# An antibody Fv against the RCK C-terminal domain of RB4869

The starting design was an antibody Fv modelled against the RCK C-terminal domain of RB4869, an uncharacterized transporter from *Rhodopirellula baltica*.

Target: GQSSAEIAESNSIGRRVVRIANPVVSGKRPSDIVAFADSPCQMSRVQREGRWRPTPPDYQFEIGDDVMLVGGASEIRRVSETLGE

Starting design: VH: QVQLQQSGTELKKPGASVKISCKATGYTSKDDLMEWIKQRPGHGLEWIGEILPGYGLTNYNENFKGKATFTANTSSNTVYMQLSSLTSEDSAVYYCARGDFFGAPEYWGQGTLVTVSA VL: DIVMTQSQKFMSTSVGDRVSVTCKASQNILQFLAWYQEKPGQSPKTLIYSASTRYSGVPDRFTGSASGTDFTLTITNVQSEDLAEYFCQQYFGDLSTFGGGTKLEIK

Predicted starting complex, target first:
């Protein structure tokens, strides 16, 4: 049978810091990105120029930003790949 | 303004279970984290775990796996924690707390006292 | 697990003083650190989040700061109503943890 770790991971809330590096998302909002818009993955914080702050409602991606993703482990992985990790 | 109202004091025997409710009122959160915290005198605050009710996702402190189970009723903005196989070590005040997108609690419930005695 | 250490369990101070409560993380947690105040007979209240951001309604005399994995809550012009236990919490990892708490007594 499945291990407890495998079951817990499938239902677990994860957190991951991702550096924005994909030029395709630059200047877009999270709602403009298909992989992100339908995901149970939230951006809780963003860092630009060394200071972490709550993600603003109208945030637009900029190359070099760091964002903290919160959500399911598989969705975090998928969104991270889109953002350029 | 957000308020978290917890269910009342519970007196239980060892081996029983208890289910504590936490209802959010005021500004209705769509998908903020709800956390559960245990407080015993002399032990400070212990994070039990969290639930993201809109997505059905949970994390549990390893020390509470098998002890605590979180569920939610999103239509009533209520989360629940069930504690199973109660022992005297489970006697504590239990808090629910609501985090927003920042991931840290910003609103705390009034606490629920659980007393386990033979 | 990420261990949060508050090395001082008790501190005593006087009205008008400046006091610093410290919290050390066992690994890098970036700025994902919160401070809570628990007054006798009351539920915990959030003071600081993101290491240094004061929560709404919290007086200016409460200040959070960070240097690497060392986090500090500084209370200036201590008031009698600051009698409380202060806790730090990391929320960087998948499993959040609290420091052991620091009880502040006011002479």

Binder residues carry H: (heavy) or L: (light) and are numbered sequentially along each chain; target residues have no prefix. All structures and effects described here came from prediction, and no binding was measured.

CDR-H1 and CDR-H2 gathered around Ile13, on a target loop, while H:Glu50 and CDR-L3 met Arg15 on the following strand. CDR-H3 lay across Gln42, Ser44 and Arg45, and CDR-L1 rested on Trp52. Each variant was compared with the parent sequence, the best design up to that point.

## Around Ile13 and Arg15

H:Glu50→Met + L:Asp94→Ile decreased predicted affinity. In the parent, H:Glu50 touched Ile13 and formed a salt bridge with Arg15, and L:Asp94 hydrogen-bonded to the Arg15 backbone. The variant could not be placed reliably. Removing both carboxylates beside an arginine plausibly cost charge complementarity, though their contributions were not separated.

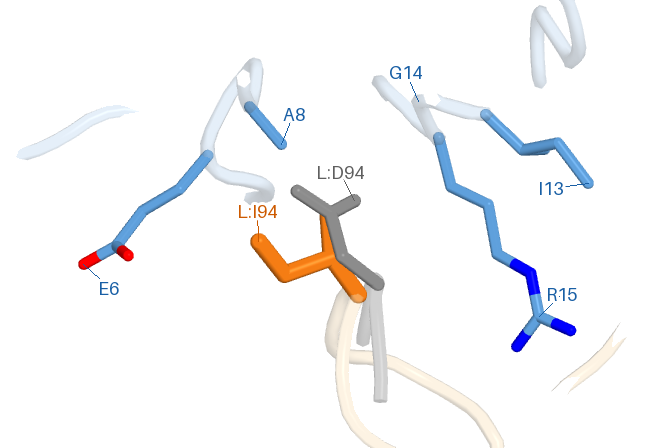
L:Asp94→Ile near Ile13, Gly14 and Arg15, with the old side chain gray, the new one orange and target residues blue. Dashes in these pictures mark polar contacts in a single prediction; some don't hold up in repeat predictions, and the text doesn't count them.

H:Leu57→Tyr made the modelled interaction much weaker. The CDR-H2 leucine had nestled against Asn11, Ile13 and Gly71, and tyrosine gave no dependable pose. A long, rigid ring may not fit that space.

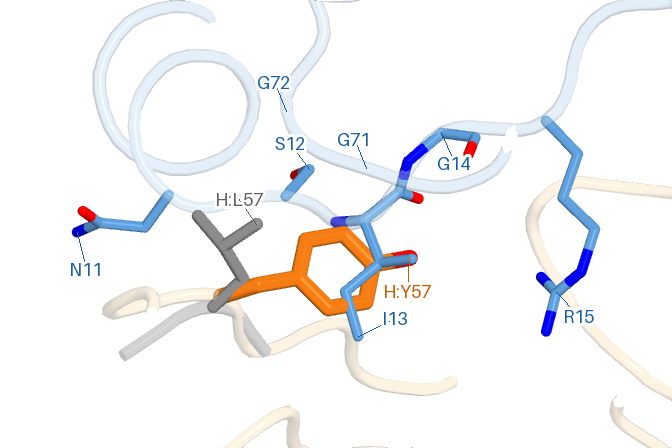
H:Leu57→Tyr overlaid on the parent's pose, near Asn11, Ile13 and Gly71.

H:Leu33→Ile + L:Asp94→Asn was inferior by the score. The parent used these positions to pack against Ile13 and bond to the Arg15 backbone; the variant's placement was uncertain. Either the shifted branch point of isoleucine or the lost charge of aspartate could have been responsible.

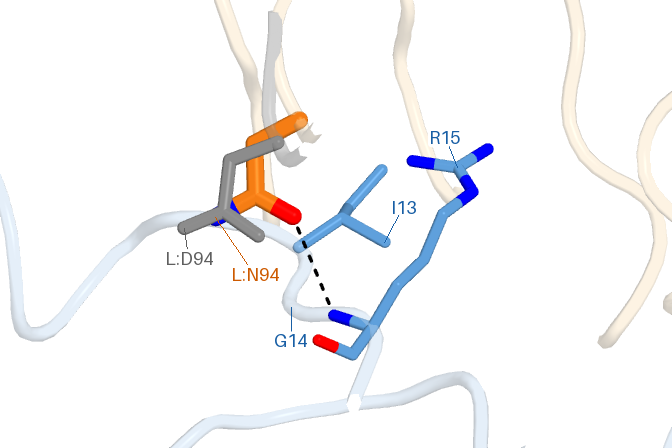
L:Asp94→Asn beside Ile13, Gly14 and Arg15.

H:Asn59→Ile + L:Phe92→Asn brought a large predicted loss. H:Asn59 had lain against Ser12 and Ile13, hydrogen-bonding to the latter's backbone, whereas L:Phe92 only grazed Arg15 and Val17. No trustworthy pose emerged. An isoleucine side chain cannot make that hydrogen bond, but losing the aromatic ring may also have mattered.

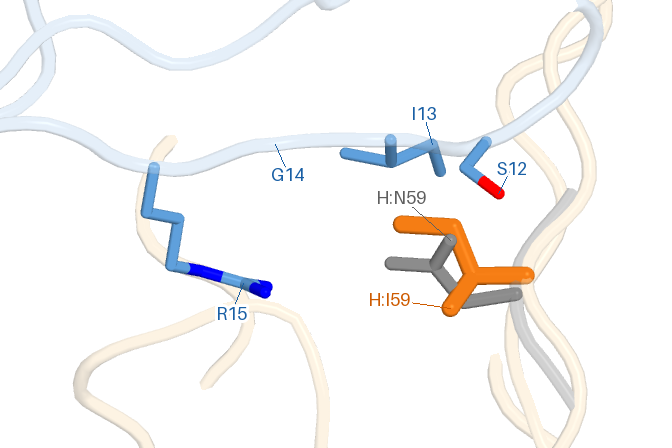
H:Asn59→Ile superimposed on the parent's pose, beside Ser12 and Ile13.

## The Arg45 strand

With H:Phe102→Trp + L:Ser50→Asp, predicted affinity increased sharply. In CDR-H3, phenylalanine had packed against Arg45; tryptophan instead covered Ser44 and hydrogen-bonded to Arg45 through its own backbone. In CDR-L2, serine had hardly reached Arg45, while aspartate lay against it and formed a salt bridge.

A broader ring on the strand and a countercharge for the arginine probably outweighed two losses, the H:Asn59 contact with Ser12 and a backbone hydrogen bond from L:Gly93 to Arg15. Neither mutation was tested alone. This variant became the parent sequence.

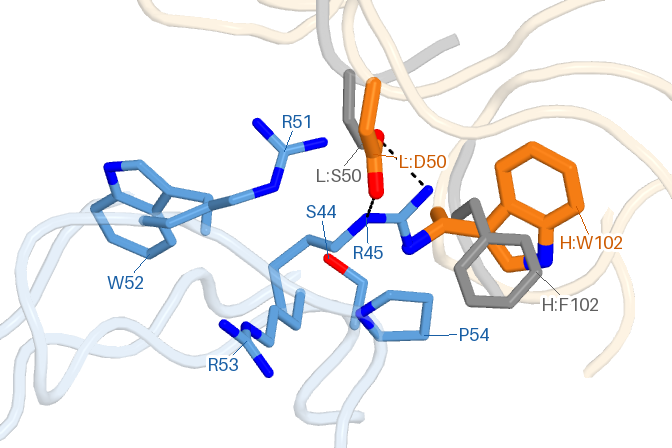
H:Phe102→Trp + L:Ser50→Asp near Ser44, Arg45 and Trp52.

## CDR-H2 and the CDR3 loops

H:Tyr55→Ser + L:Phe92→Ile was predicted to impair binding severely. In the new parent, H:Tyr55 covered the loop residues Ser39 and Pro40 and hydrogen-bonded to the Ser39 backbone, while L:Phe92 leaned on Met68. Neither replacement held a steady contact, suggesting that smaller side chains fell short. H:Leu57 also lost Ile13, and L:Asp94 its bond to the Arg15 backbone.

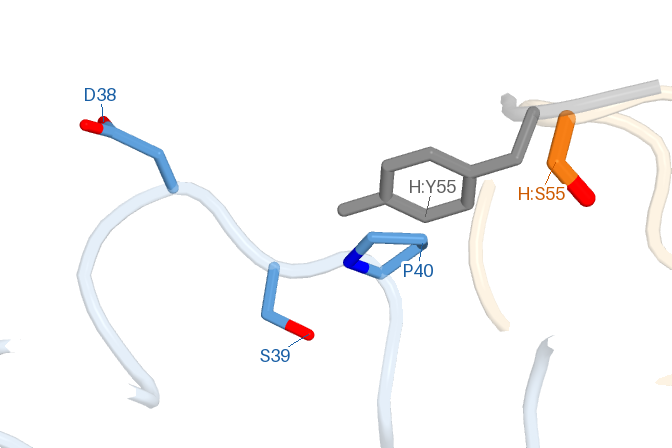
H:Tyr55→Ser beside Asp38, Ser39 and Pro40.

H:Leu57→Tyr, tried on this parent, was far inferior by the score. Leucine now sat among Asn11, Ile13 and Pro40, and tyrosine again left the pose unresolved. The same result in two backgrounds supported a restriction on size or shape here.

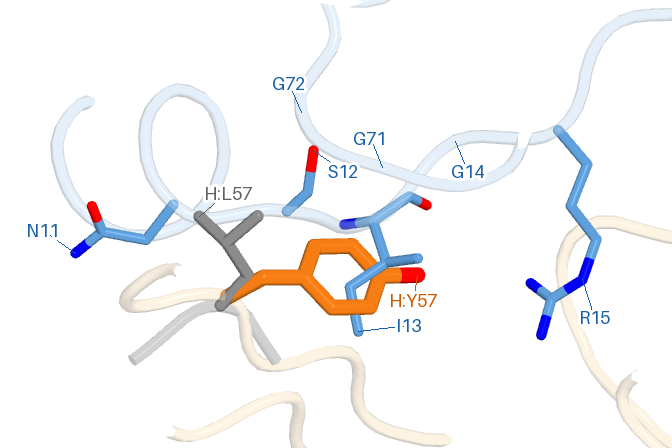
H:Leu57→Tyr laid onto the parent's pose, near Asn11, Ser12 and Ile13.

L:Gly93→Ser left predicted affinity about the same. Both residues only brushed Arg15, so a small side chain seemed tolerable. Neighbouring L:Asp94 gained a salt bridge to Arg15 without evident benefit, and the parent was kept.

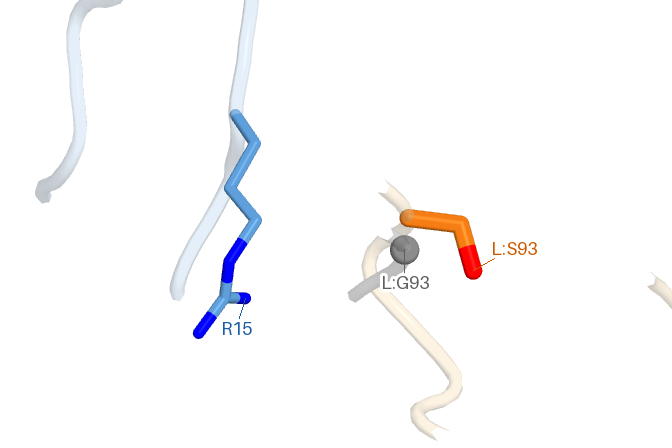
L:Gly93→Ser next to Arg15.

The modelled interaction got weaker with H:Tyr55→Gly + H:Phe101→Asn. Glycine gave up tyrosine's hold on Ser39 and Pro40. Phenylalanine had packed against Gln42 and Val70, whereas asparagine merely skimmed Ser44 and Arg45. H:Leu57 picked up Gly71, but L:Phe92 left Met68. Reduced packing at either mutated site could explain the result.

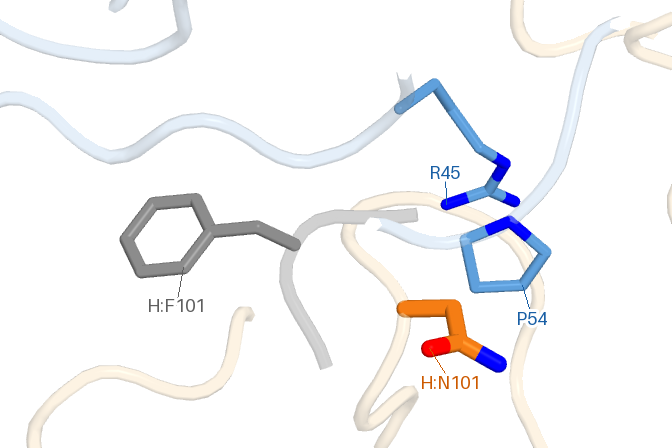
H:Phe101→Asn near Arg45 and Pro54, with the parent binder laid onto the variant's pose.

## Around Arg51 and Trp52

L:Thr53→Trp was roughly level with the parent by the score. The CDR-L2 threonine had no consistent target contact, and tryptophan reached Arg51. Indole rings often pair well with arginine, but this contact was perhaps too peripheral to matter. It was not carried forward.

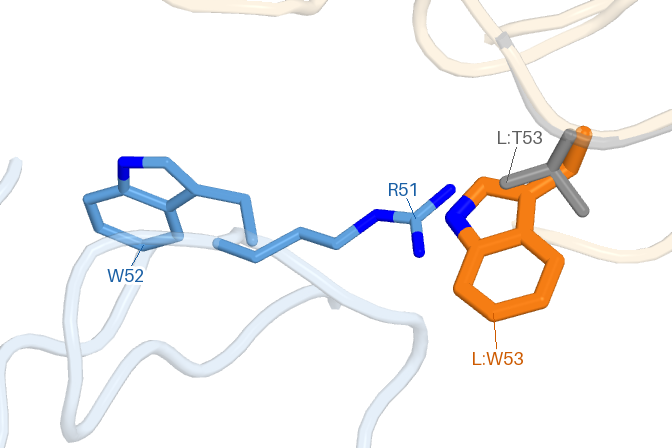
L:Thr53→Trp near Arg51 and Trp52.

L:Leu30→Gln produced no clear predicted gain or loss. Leucine had packed against Trp52, which the more polar glutamine scarcely touched. Other CDR-L1 residues probably covered the ring well enough. Leucine stayed.

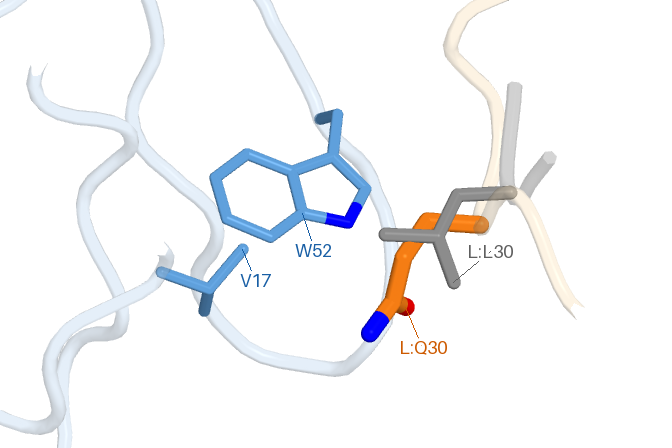
L:Leu30→Gln near Val17 and Trp52.

For H:Leu57→Met + L:Gln31→Trp, predicted affinity decreased steeply. Leucine had fitted against Asn11, Ile13 and Pro40, and glutamine had both touched Trp52 and hydrogen-bonded to its backbone. The variant had no reliable pose. Flexible methionine may have filled the leucine's site poorly, or bulky tryptophan may have disrupted the backbone bond.

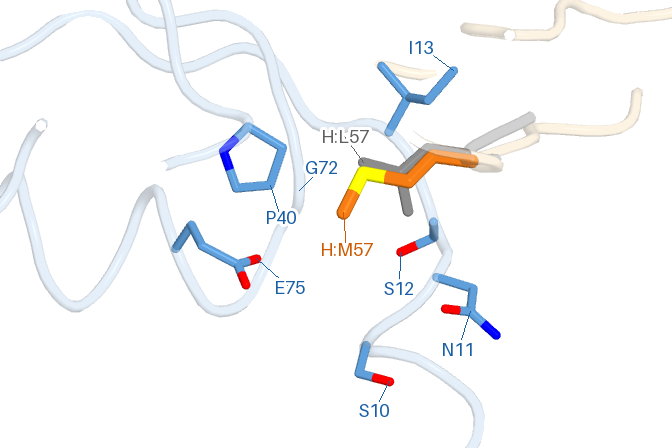
H:Leu57→Met near Asn11, Ile13 and Pro40.

## The heavy chain at Gln42, Ile13 and Pro40

H:Phe101→Thr was predicted to improve binding. Threonine kept the contact with Gln42 but gave up Val70, and L:Asp94 gained packing against Gly14. The contacts did not fully explain the gain. A compact polar residue may suit this spot provided it stays on Gln42, which the earlier asparagine had not. This variant became the parent sequence.

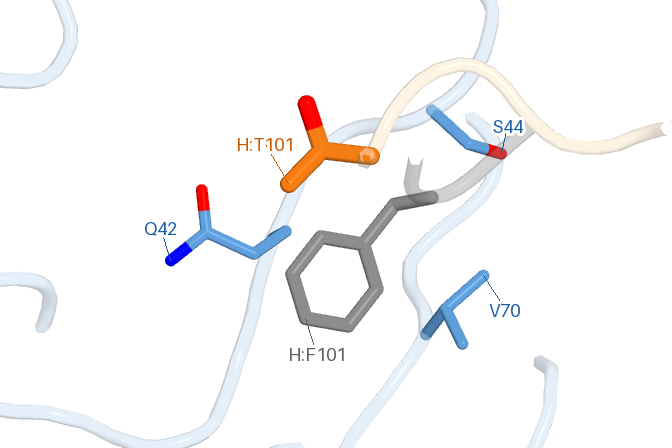
H:Phe101→Thr beside Gln42, Ser44 and Val70.

H:Ile51→Thr + H:Leu52→Thr led to a large predicted loss. Position 51 touched Ile13 only lightly before and after, but position 52 went from packing against it to having no stable contact. H:Tyr55 lost Ser39, H:Leu57 traded Pro40 for Gly71, and H:Trp102 gained Gln42. Thinner hydrophobic cover over Ile13 was a likely cause, although H:Ile51 may also have supported the loop.

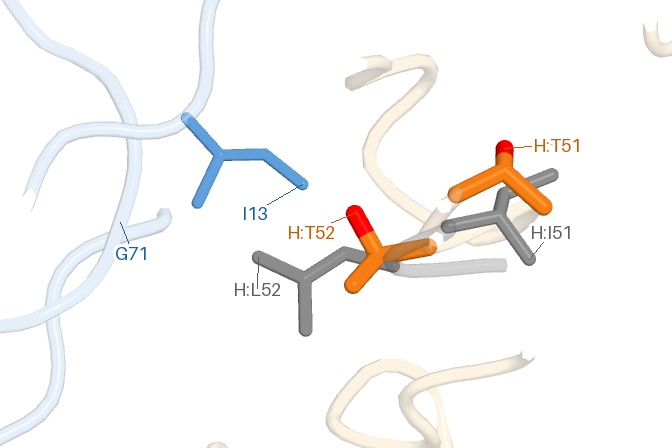
H:Ile51→Thr + H:Leu52→Thr near Ile13 and Gly71.

H:Tyr55→Ile + L:Tyr91→Met weakened the modelled interaction. Isoleucine retained Pro40 but not Ser39. L:Tyr91 had glanced off Arg15 and Arg45, and methionine brushed only Arg15. H:Leu57 lost Pro40 and L:Asp94 lost Gly14. Every replacement of H:Tyr55 shrank its footprint and accompanied a predicted loss, though always alongside another mutation.

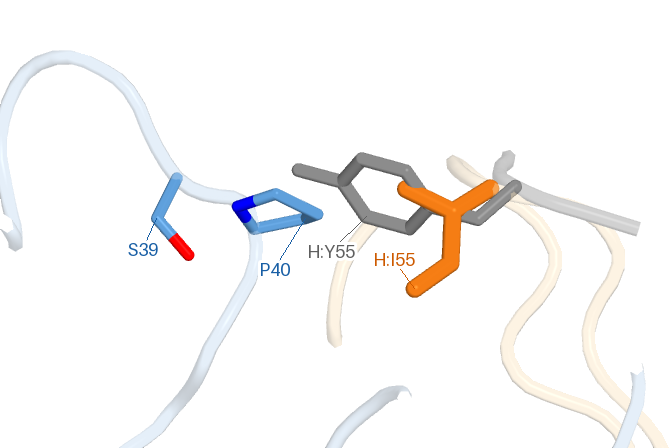
H:Tyr55→Ile beside Ser39 and Pro40.

## The resulting interface

The best design carried H:Phe101→Thr + H:Phe102→Trp + L:Ser50→Asp. It was far superior to the start by the score, with a moderately confident interface.

Final design: VH: QVQLQQSGTELKKPGASVKISCKATGYTSKDDLMEWIKQRPGHGLEWIGEILPGYGLTNYNENFKGKATFTANTSSNTVYMQLSSLTSEDSAVYYCARGDTWGAPEYWGQGTLVTVSA VL: DIVMTQSQKFMSTSVGDRVSVTCKASQNILQFLAWYQEKPGQSPKTLIYDASTRYSGVPDRFTGSASGTDFTLTITNVQSEDLAEYFCQQYFGDLSTFGGGTKLEIK

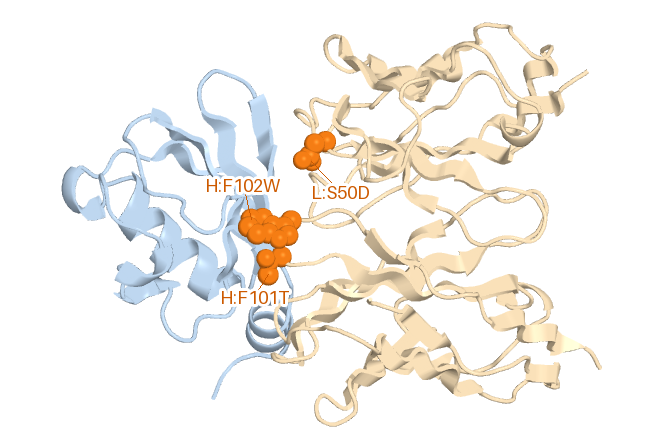
The whole final complex, with the target pale blue, the binder pale orange and side chains that differ from the start as orange spheres.

The predictions favored aliphatic packing around Ile13 from H:Leu33, H:Leu52 and H:Leu57, with H:Asn59 and H:Thr58 bonding to the target backbone. They favored acidic partners for the arginines: H:Glu50 and L:Asp94 at Arg15, and L:Asp50 at Arg45. The Gln42–Arg45 strand suited a small threonine at H:101 beside a broad tryptophan at H:102, with H:Asp31 hydrogen-bonding to Gln42. Aromatic rings covered Pro40 (H:Tyr55) and Met68 (L:Phe32 and L:Phe92), while L:Gln31 bonded to the Trp52 backbone.

The clearest thing to avoid was tyrosine at H:57. On the evidence of paired mutations, the predictions also disfavored neutralizing the acids near Arg15, shrinking H:Leu52 or H:Tyr55, and replacing the backbone-bonding amides with hydrophobic side chains. The substitutions tried at L:30, L:53 and L:93 made little predicted difference.